The target is the bacterial sulfur carrier protein ThiS: MMELTVNGKKQQFENVSNIIDLLNALEIQRDQVAVMVNGDVIRRADHPTTQLHDGDAVEIITIVGGGA

The starting binder is a nanobody, numbered sequentially along its chain: QVKLEESGGGLVQAGGSLRLSCAASGRTSRITAMGWFRQTPGKERELVAAIIIVIDELHYADSVKGRFTISRDNAKSTVYLQMNSLKPEDTAVYYCAAQLLGQMGHYWGPGTQVTVSS

Here is the predicted structure of the unmutated complex.
Amino acid sequence: MMELTVNGKKQQFENVSNIIDLLNALEIQRDQVAVMVNGDVIRRADHPTTQLHDGDAVEIITIVGGGA
Amino acid sequence: QVKLEESGGGLVQAGGSLRLSCAASGRTSRITAMGWFRQTPGKERELVAAIIIVIDELHYADSVKGRFTISRDNAKSTVYLQMNSLKPEDTAVYYCAAQLLGQMGHYWGPGTQVTVSS
């Protein structure tokens, strides 16, 4: 169980350890977003190896995939 | 909070060009992405082009690739859509959209009509 703040909203996740796990849990396509963790932009190539920790602040920029 | 205003729409013959502008005002320093969507009556709003500002990445719908170009004026918080080789099927209301840091939703402009006659 991990708590993250995602785009300003606190949420709980059971099976999330890296950015890809988070995107899958949110049903977000990887190639349509940018991700920042604790204020740092994370390159898309680094998403699979970037570990998330309890209390992390994550920003997901989704304008391409999040319309409607 | 931000306010978006589109301009540059109008009537143009097929094969012609138009340039749309979207000026953002308000708390624009928190804008992380901007883009253009379009909608025809009875259909869902669809993505046309977007820029993810924080990574400087451009995205286009397949139907407009090679004809439309999105660009941004860094100094003025303004994005542009250059539309070339226009077709009647490009006729729609074009909406500017923006996403802000800390928010999942988008801000929308009121829209500008583009009409392409054959």

The site on ThiS spans strand residues A34, M36, V41 and E59 to I61, along with loop residues N7, G8 and T62 to G66. Every structure and outcome here comes from computation, not measurement. Each design edits the best one so far, called the incumbent.

## G102D and H106Y

In CDR3, G102 forms a backbone hydrogen bond with target E59, and H106 rests on target I63 and G66. What do G102D and H106Y do?

The design ranks about level with the incumbent. Y106 adds hydrogen bonds to target T62 and G67, while D102 keeps its backbone bond but brings a negative charge near target E59. The effects may cancel.

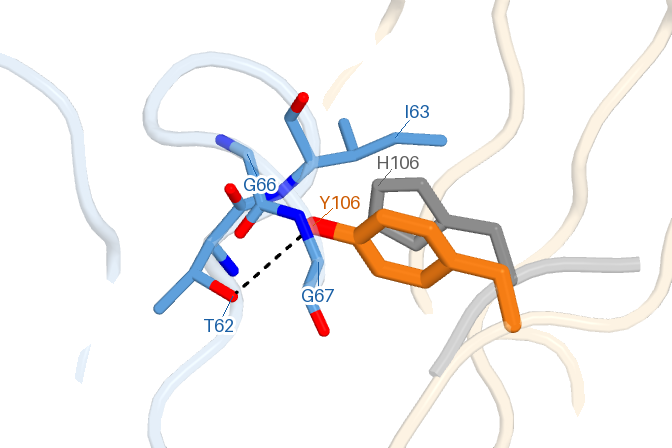
H106Y beside target T62, I63, G66 and G67, with the old side chain gray, the new one orange and the target blue. These views use one predicted model apiece and draw its polar contacts as dashes; the description keeps to bonds found in a majority of the models.

## G35D and G102D

What if G102D comes instead with G35D, at a CDR1 glycine that grazes target I63?

This pair ranks worse. The pose shifts, costing binder E57 its salt bridge to target R44 and binder Q99 its bond to target I60. D35 finds no steady partner, and a charge so near hydrophobic I63 may be unwelcome.

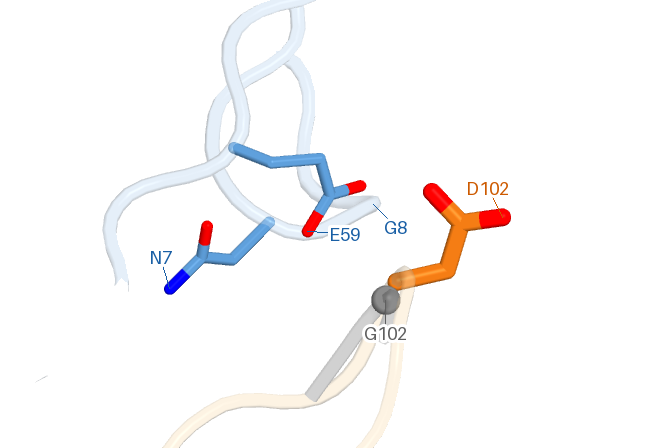
G102D with target N7, G8 and E59.

## H59E and M104Y

H59 in CDR2 brushes target D31, and M104 in CDR3 lies against target N7. How do H59E and M104Y fare?

They underperform in silico. No reliable pose emerges, so repulsion from target D31 and crowding by the tyrosine are only guesses.

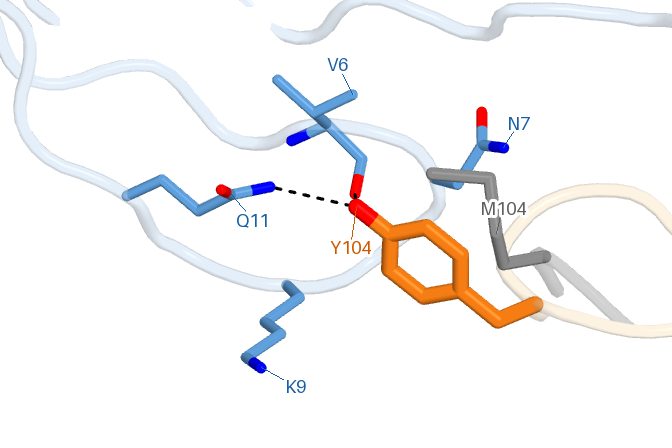
M104Y near target V6, N7, K9 and Q11.

## A33S, G35D and L101E

A33 in CDR1 sits on target I63, G35 skims it, and L101 in CDR3 leans on target E59. What follows from A33S, G35D and L101E?

The result is a poorer predicted binder. S33 leaves target I63, D35 again lacks a partner, and E101 meets the like charge of target E59. Binder Q99 again loses its bond to target I60, making the shared G35D a suspect.

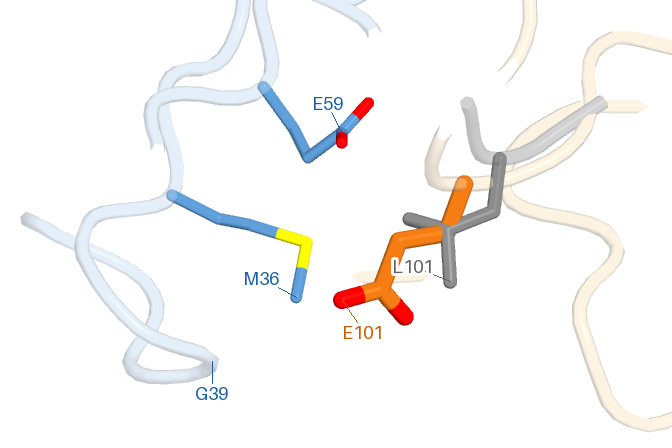
L101E with target M36, G39 and E59.

## T32P, L101R and H106P

T32 in CDR1 touches target I61, L101 target E59, and H106 target I63 and G66. Do T32P, L101R and H106P change things?

The ranking hardly moves. P32 still meets target I61, R101 lies on target M36 without forming a salt bridge, and P106 has no lasting contact. The histidine's contacts seem dispensable.

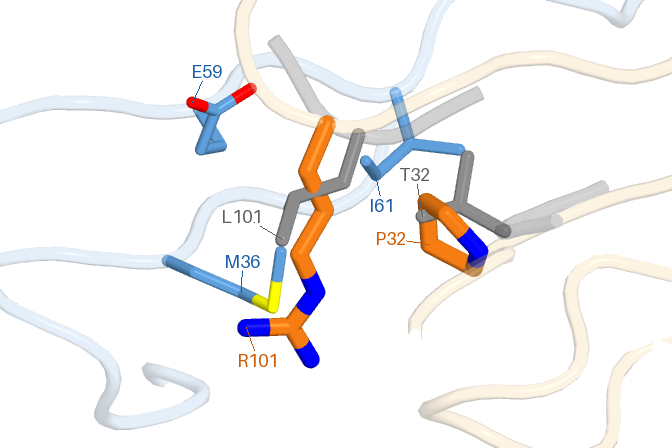
L101R and T32P with target M36, E59 and I61.

## H59I and A98Q

H59 only grazes target D31, as A98 in CDR3 does target I63. Where do H59I and A98Q lead?

The design roughly ties with the incumbent. Neither new side chain engages ThiS consistently, as might be expected at the interface's margin.

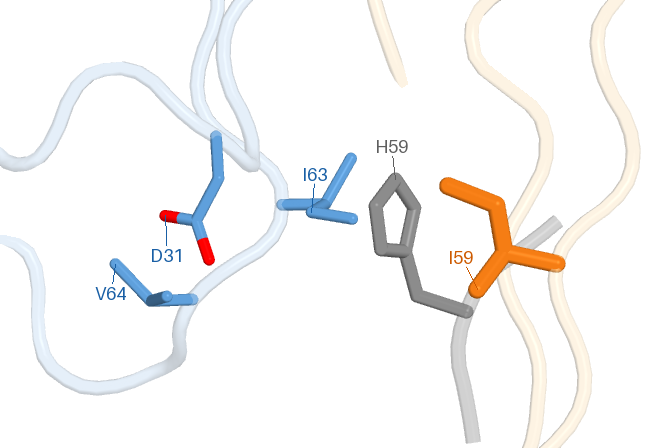
H59I near target D31, I63 and V64.

## I55W, L101P and G102P

I55 in CDR2 contacts target A34, while L101 and G102 meet target E59. What happens with I55W, L101P and G102P?

This design ranks far worse and has no dependable pose. Proline lacks a backbone NH and restricts loop shape, which could disrupt the bond to target E59, though the bulky tryptophan may also contribute.

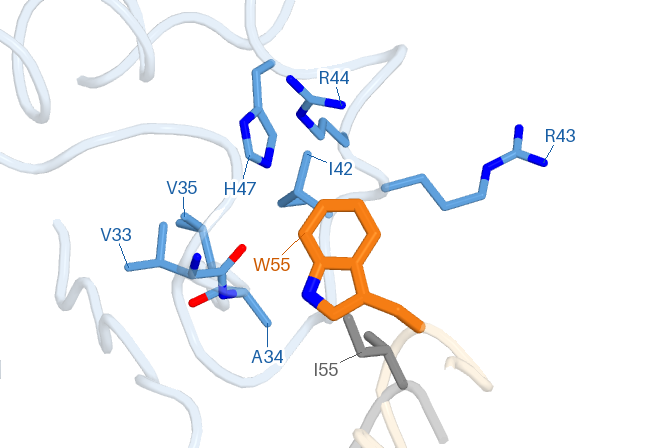
I55W among target V33, A34, V35 and I42 to R44.

## T32E and Q99L

T32 and CDR3's Q99 both touch target I61, and Q99 also hydrogen bonds to the backbone of target I60, T62 and I63. What comes of T32E and Q99L?

The pair is a much poorer predicted binder, with its placement uncertain. Leucine's side chain cannot hydrogen bond, and glutamate puts charge by a hydrophobic residue. Either could be responsible.

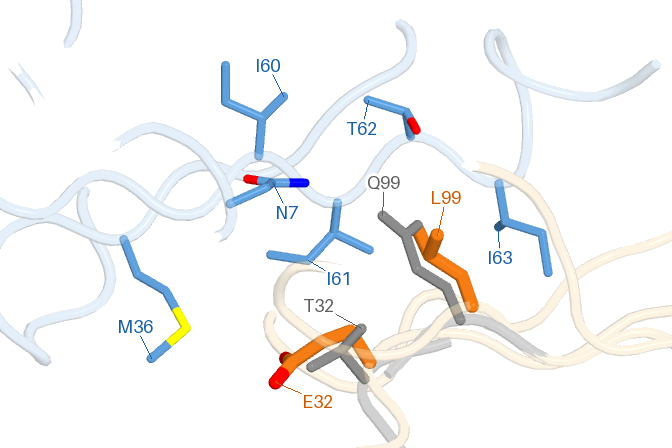
Q99L and T32E laid onto the incumbent's pose, with target N7, M36 and I60 to I63.

## R30S, L58I and Q103K

R30 in CDR1 and L58 in CDR2 stay clear of ThiS, while Q103 in CDR3 bonds to target N7 through the backbone. Do R30S, L58I and Q103K matter?

They leave the ranking essentially unchanged. S30 and I58 remain out of contact, and K103 keeps the bond, which needs no particular side chain.

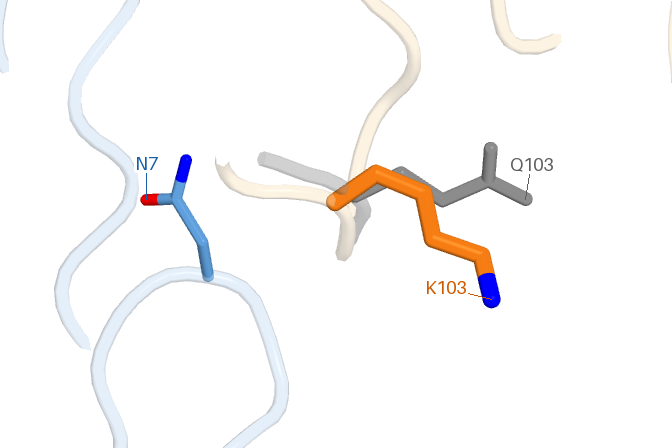
Q103K beside target N7.

## A50F, I52S and L101N

In CDR2, A50 lies against target I63 and I52 against target I61, while CDR3's L101 meets target E59. What is the effect of A50F, I52S and L101N?

The design underperforms badly in silico, and no trustworthy pose is found. Phenylalanine may overfill the alanine's space, while the two polar edits remove nonpolar surface.

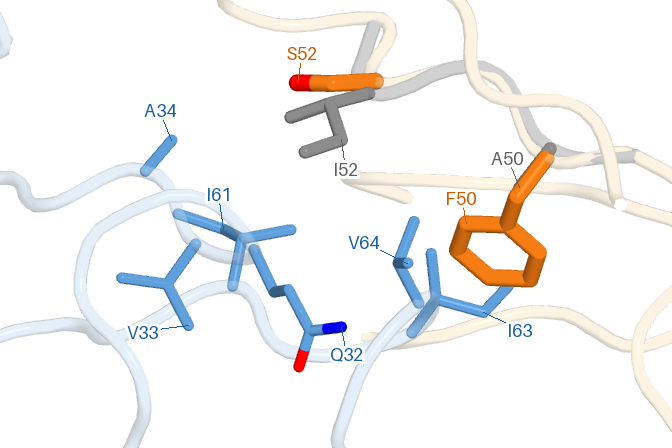
I52S and A50F laid onto the incumbent's pose, with target Q32 to A34, I61, I63 and V64.

## I52V, I55L and Q99K

I52 touches target I61, I55 touches target A34, and Q99 bonds to the target backbone. How does the set I52V, I55L and Q99K compare?

It ranks worse, without a convincing pose. The CDR2 edits are conservative, so suspicion falls on lysine, which cannot both donate and accept hydrogen bonds as glutamine does.

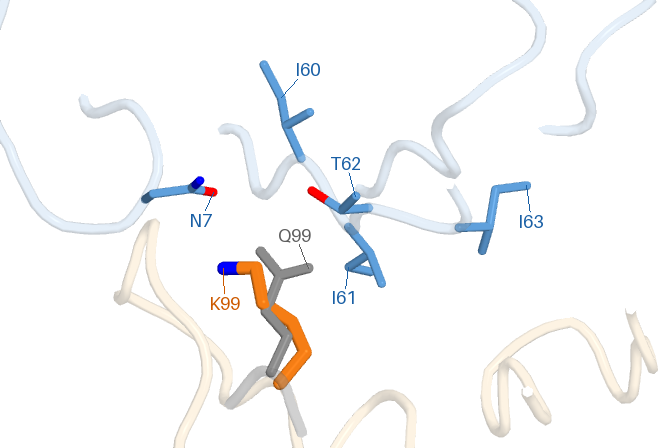
Q99K with target N7 and I60 to I63.

## T32M and H59W

T32 rests on target I61, and H59 skims target D31. What do the larger side chains of T32M and H59W bring?

They make a poorer predicted binder. M32 stays on target I61 and W59 reaches target Q32, so the contacts offer no clear explanation.

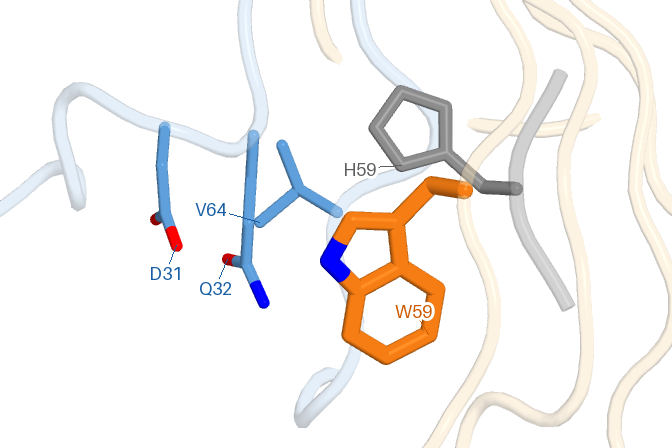
H59W with target D31, Q32 and V64.

## A33Y and V54Y

A33 contacts target I63, and V54 in CDR2 contacts target I61. What about two tyrosines, A33Y and V54Y?

The design falls far below the incumbent in silico. Its pose is unresolved, plausibly because the rings need more room than these isoleucines leave.

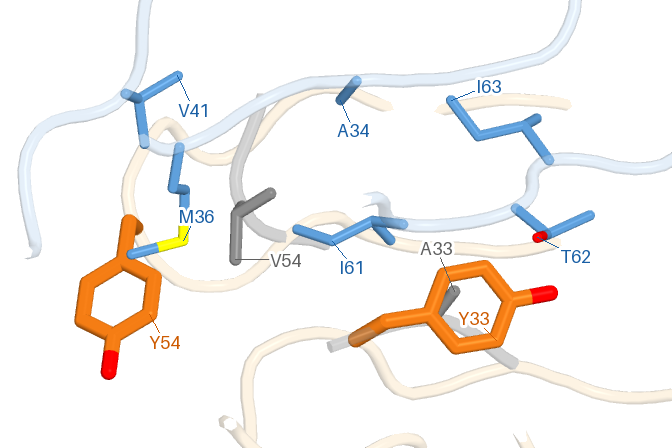
V54Y and A33Y with target A34, M36, V41 and I61 to I63.

## Q103R and H106Q

Q103 has its backbone bond to target N7, and H106 lies on target I63 and G66. Do Q103R and H106Q make a difference?

The design ranks much the same. R103 only brushes target N7, and Q106 skims target T62 to G67, suggesting that neither original contact is essential.

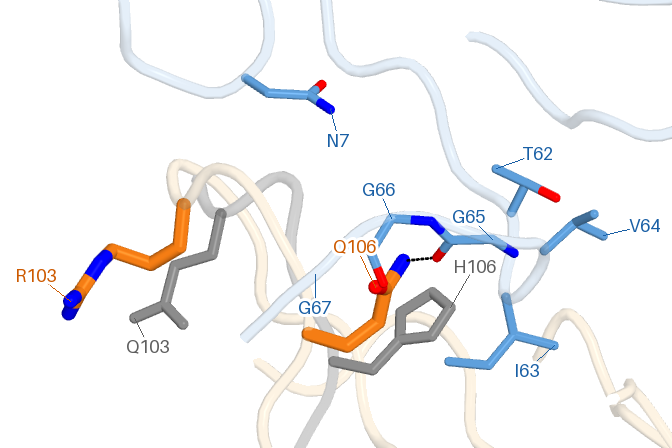
H106Q and Q103R with target N7 and T62 to G67.

## T32I and A97V

T32 touches target I61, while A97 in CDR3 hardly reaches target I63. How do T32I and A97V perform?

They outperform the incumbent in silico, and both carry forward. I32 keeps the contact with target I61, and V97 now presses on target I63. Binder L47 gains target G65 and G66, and binder A50 gains target V64, although the contact with target A34 and the salt bridge to target R44 go. Compact, branched side chains probably fit the isoleucines more snugly, but neither edit is tested alone.

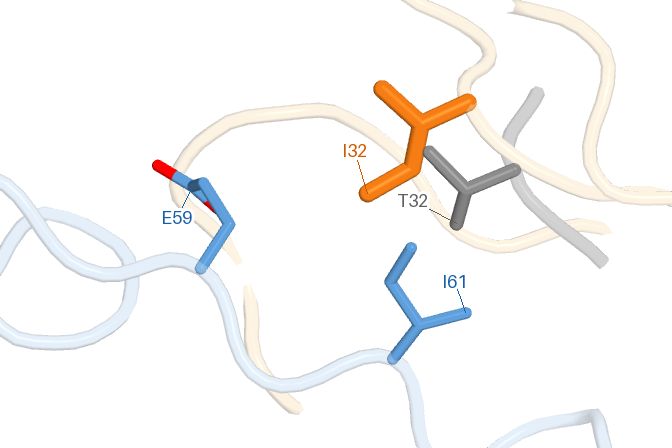
T32I with target E59 and I61.

## R30S, Q103E and H106P

In the new incumbent, R30 is free, Q103 bonds to target N7, and H106 touches target I63 and hydrogen bonds to target T62. What do R30S, Q103E and H106P yield?

This design ranks better and becomes the incumbent. S30 stays away from ThiS, E103 grazes target N7, G8 and E59, and P106 grazes target I63. These lighter contacts do not explain the gain, and R30S and H106P both appeared in earlier designs that only tied.

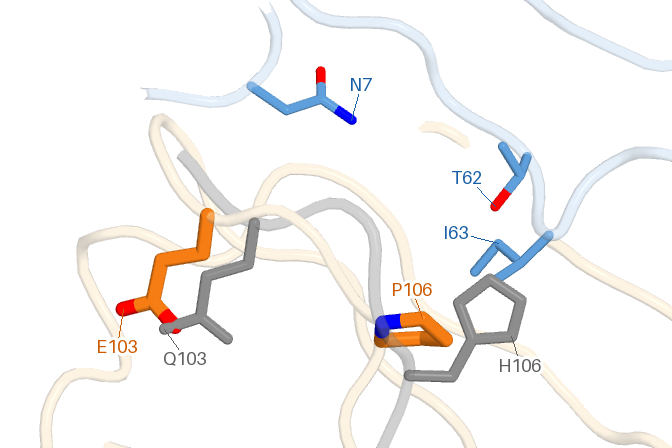
H106P and Q103E with target N7, T62 and I63.

## L58P and G105P

Neither L58 in CDR2 nor G105 in CDR3 holds a contact with ThiS. What do L58P and G105P do?

They give a better predicted binder and are kept. Neither proline steadily touches the target, so any benefit is probably indirect, perhaps from stiffer loops.

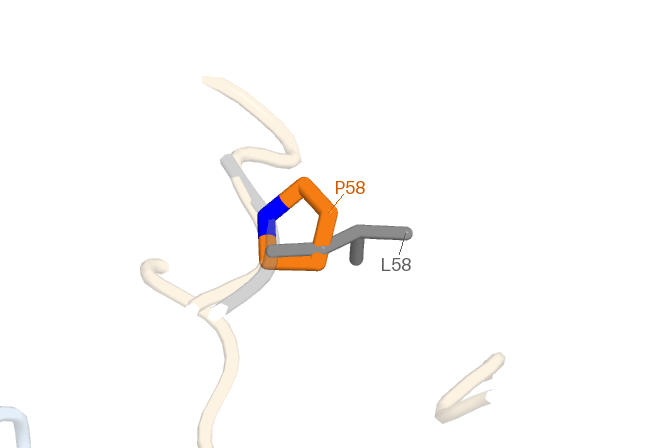
L58P, with no target residue near enough to draw.

## What ThiS wants

The best design carries R30S, T32I, L58P, A97V, Q103E, G105P and H106P. It has a confidently predicted interface and ranks far better than the start: QVKLEESGGGLVQAGGSLRLSCAASGRTSSIIAMGWFRQTPGKERELVAAIIIVIDEPHYADSVKGRFTISRDNAKSTVYLQMNSLKPEDTAVYYCVAQLLGEMPPYWGPGTQVTVSS

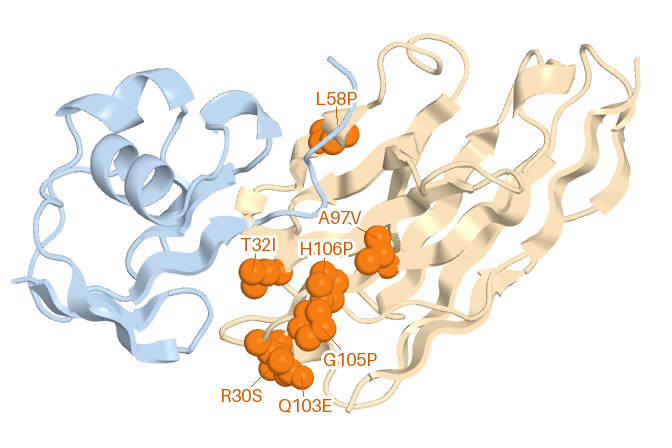
The final complex, with ThiS pale blue, the nanobody pale orange and the changed side chains as orange spheres.

The predictions favor close hydrophobic packing around target I61, I63 and V64. On the binder, that means compact, branched side chains at 32, 52 and 97 and small ones at 33 and 50, supported by framework F37 and L47. They also favor glutamine at 99, bonding to the backbone of target I60, T62 and I63, and a backbone at 102 that can bond to target E59. Binder positions 103 and 106 accept varied side chains, and prolines at 58 and 105 are favored as a pair.

Designs rank worse when they replace binder Q99 or carry aromatic rings at 33, 50, 54 or 55, aspartate at 35, or prolines at both 101 and 102. These edits always came with others, so each is a caution rather than an isolated cause.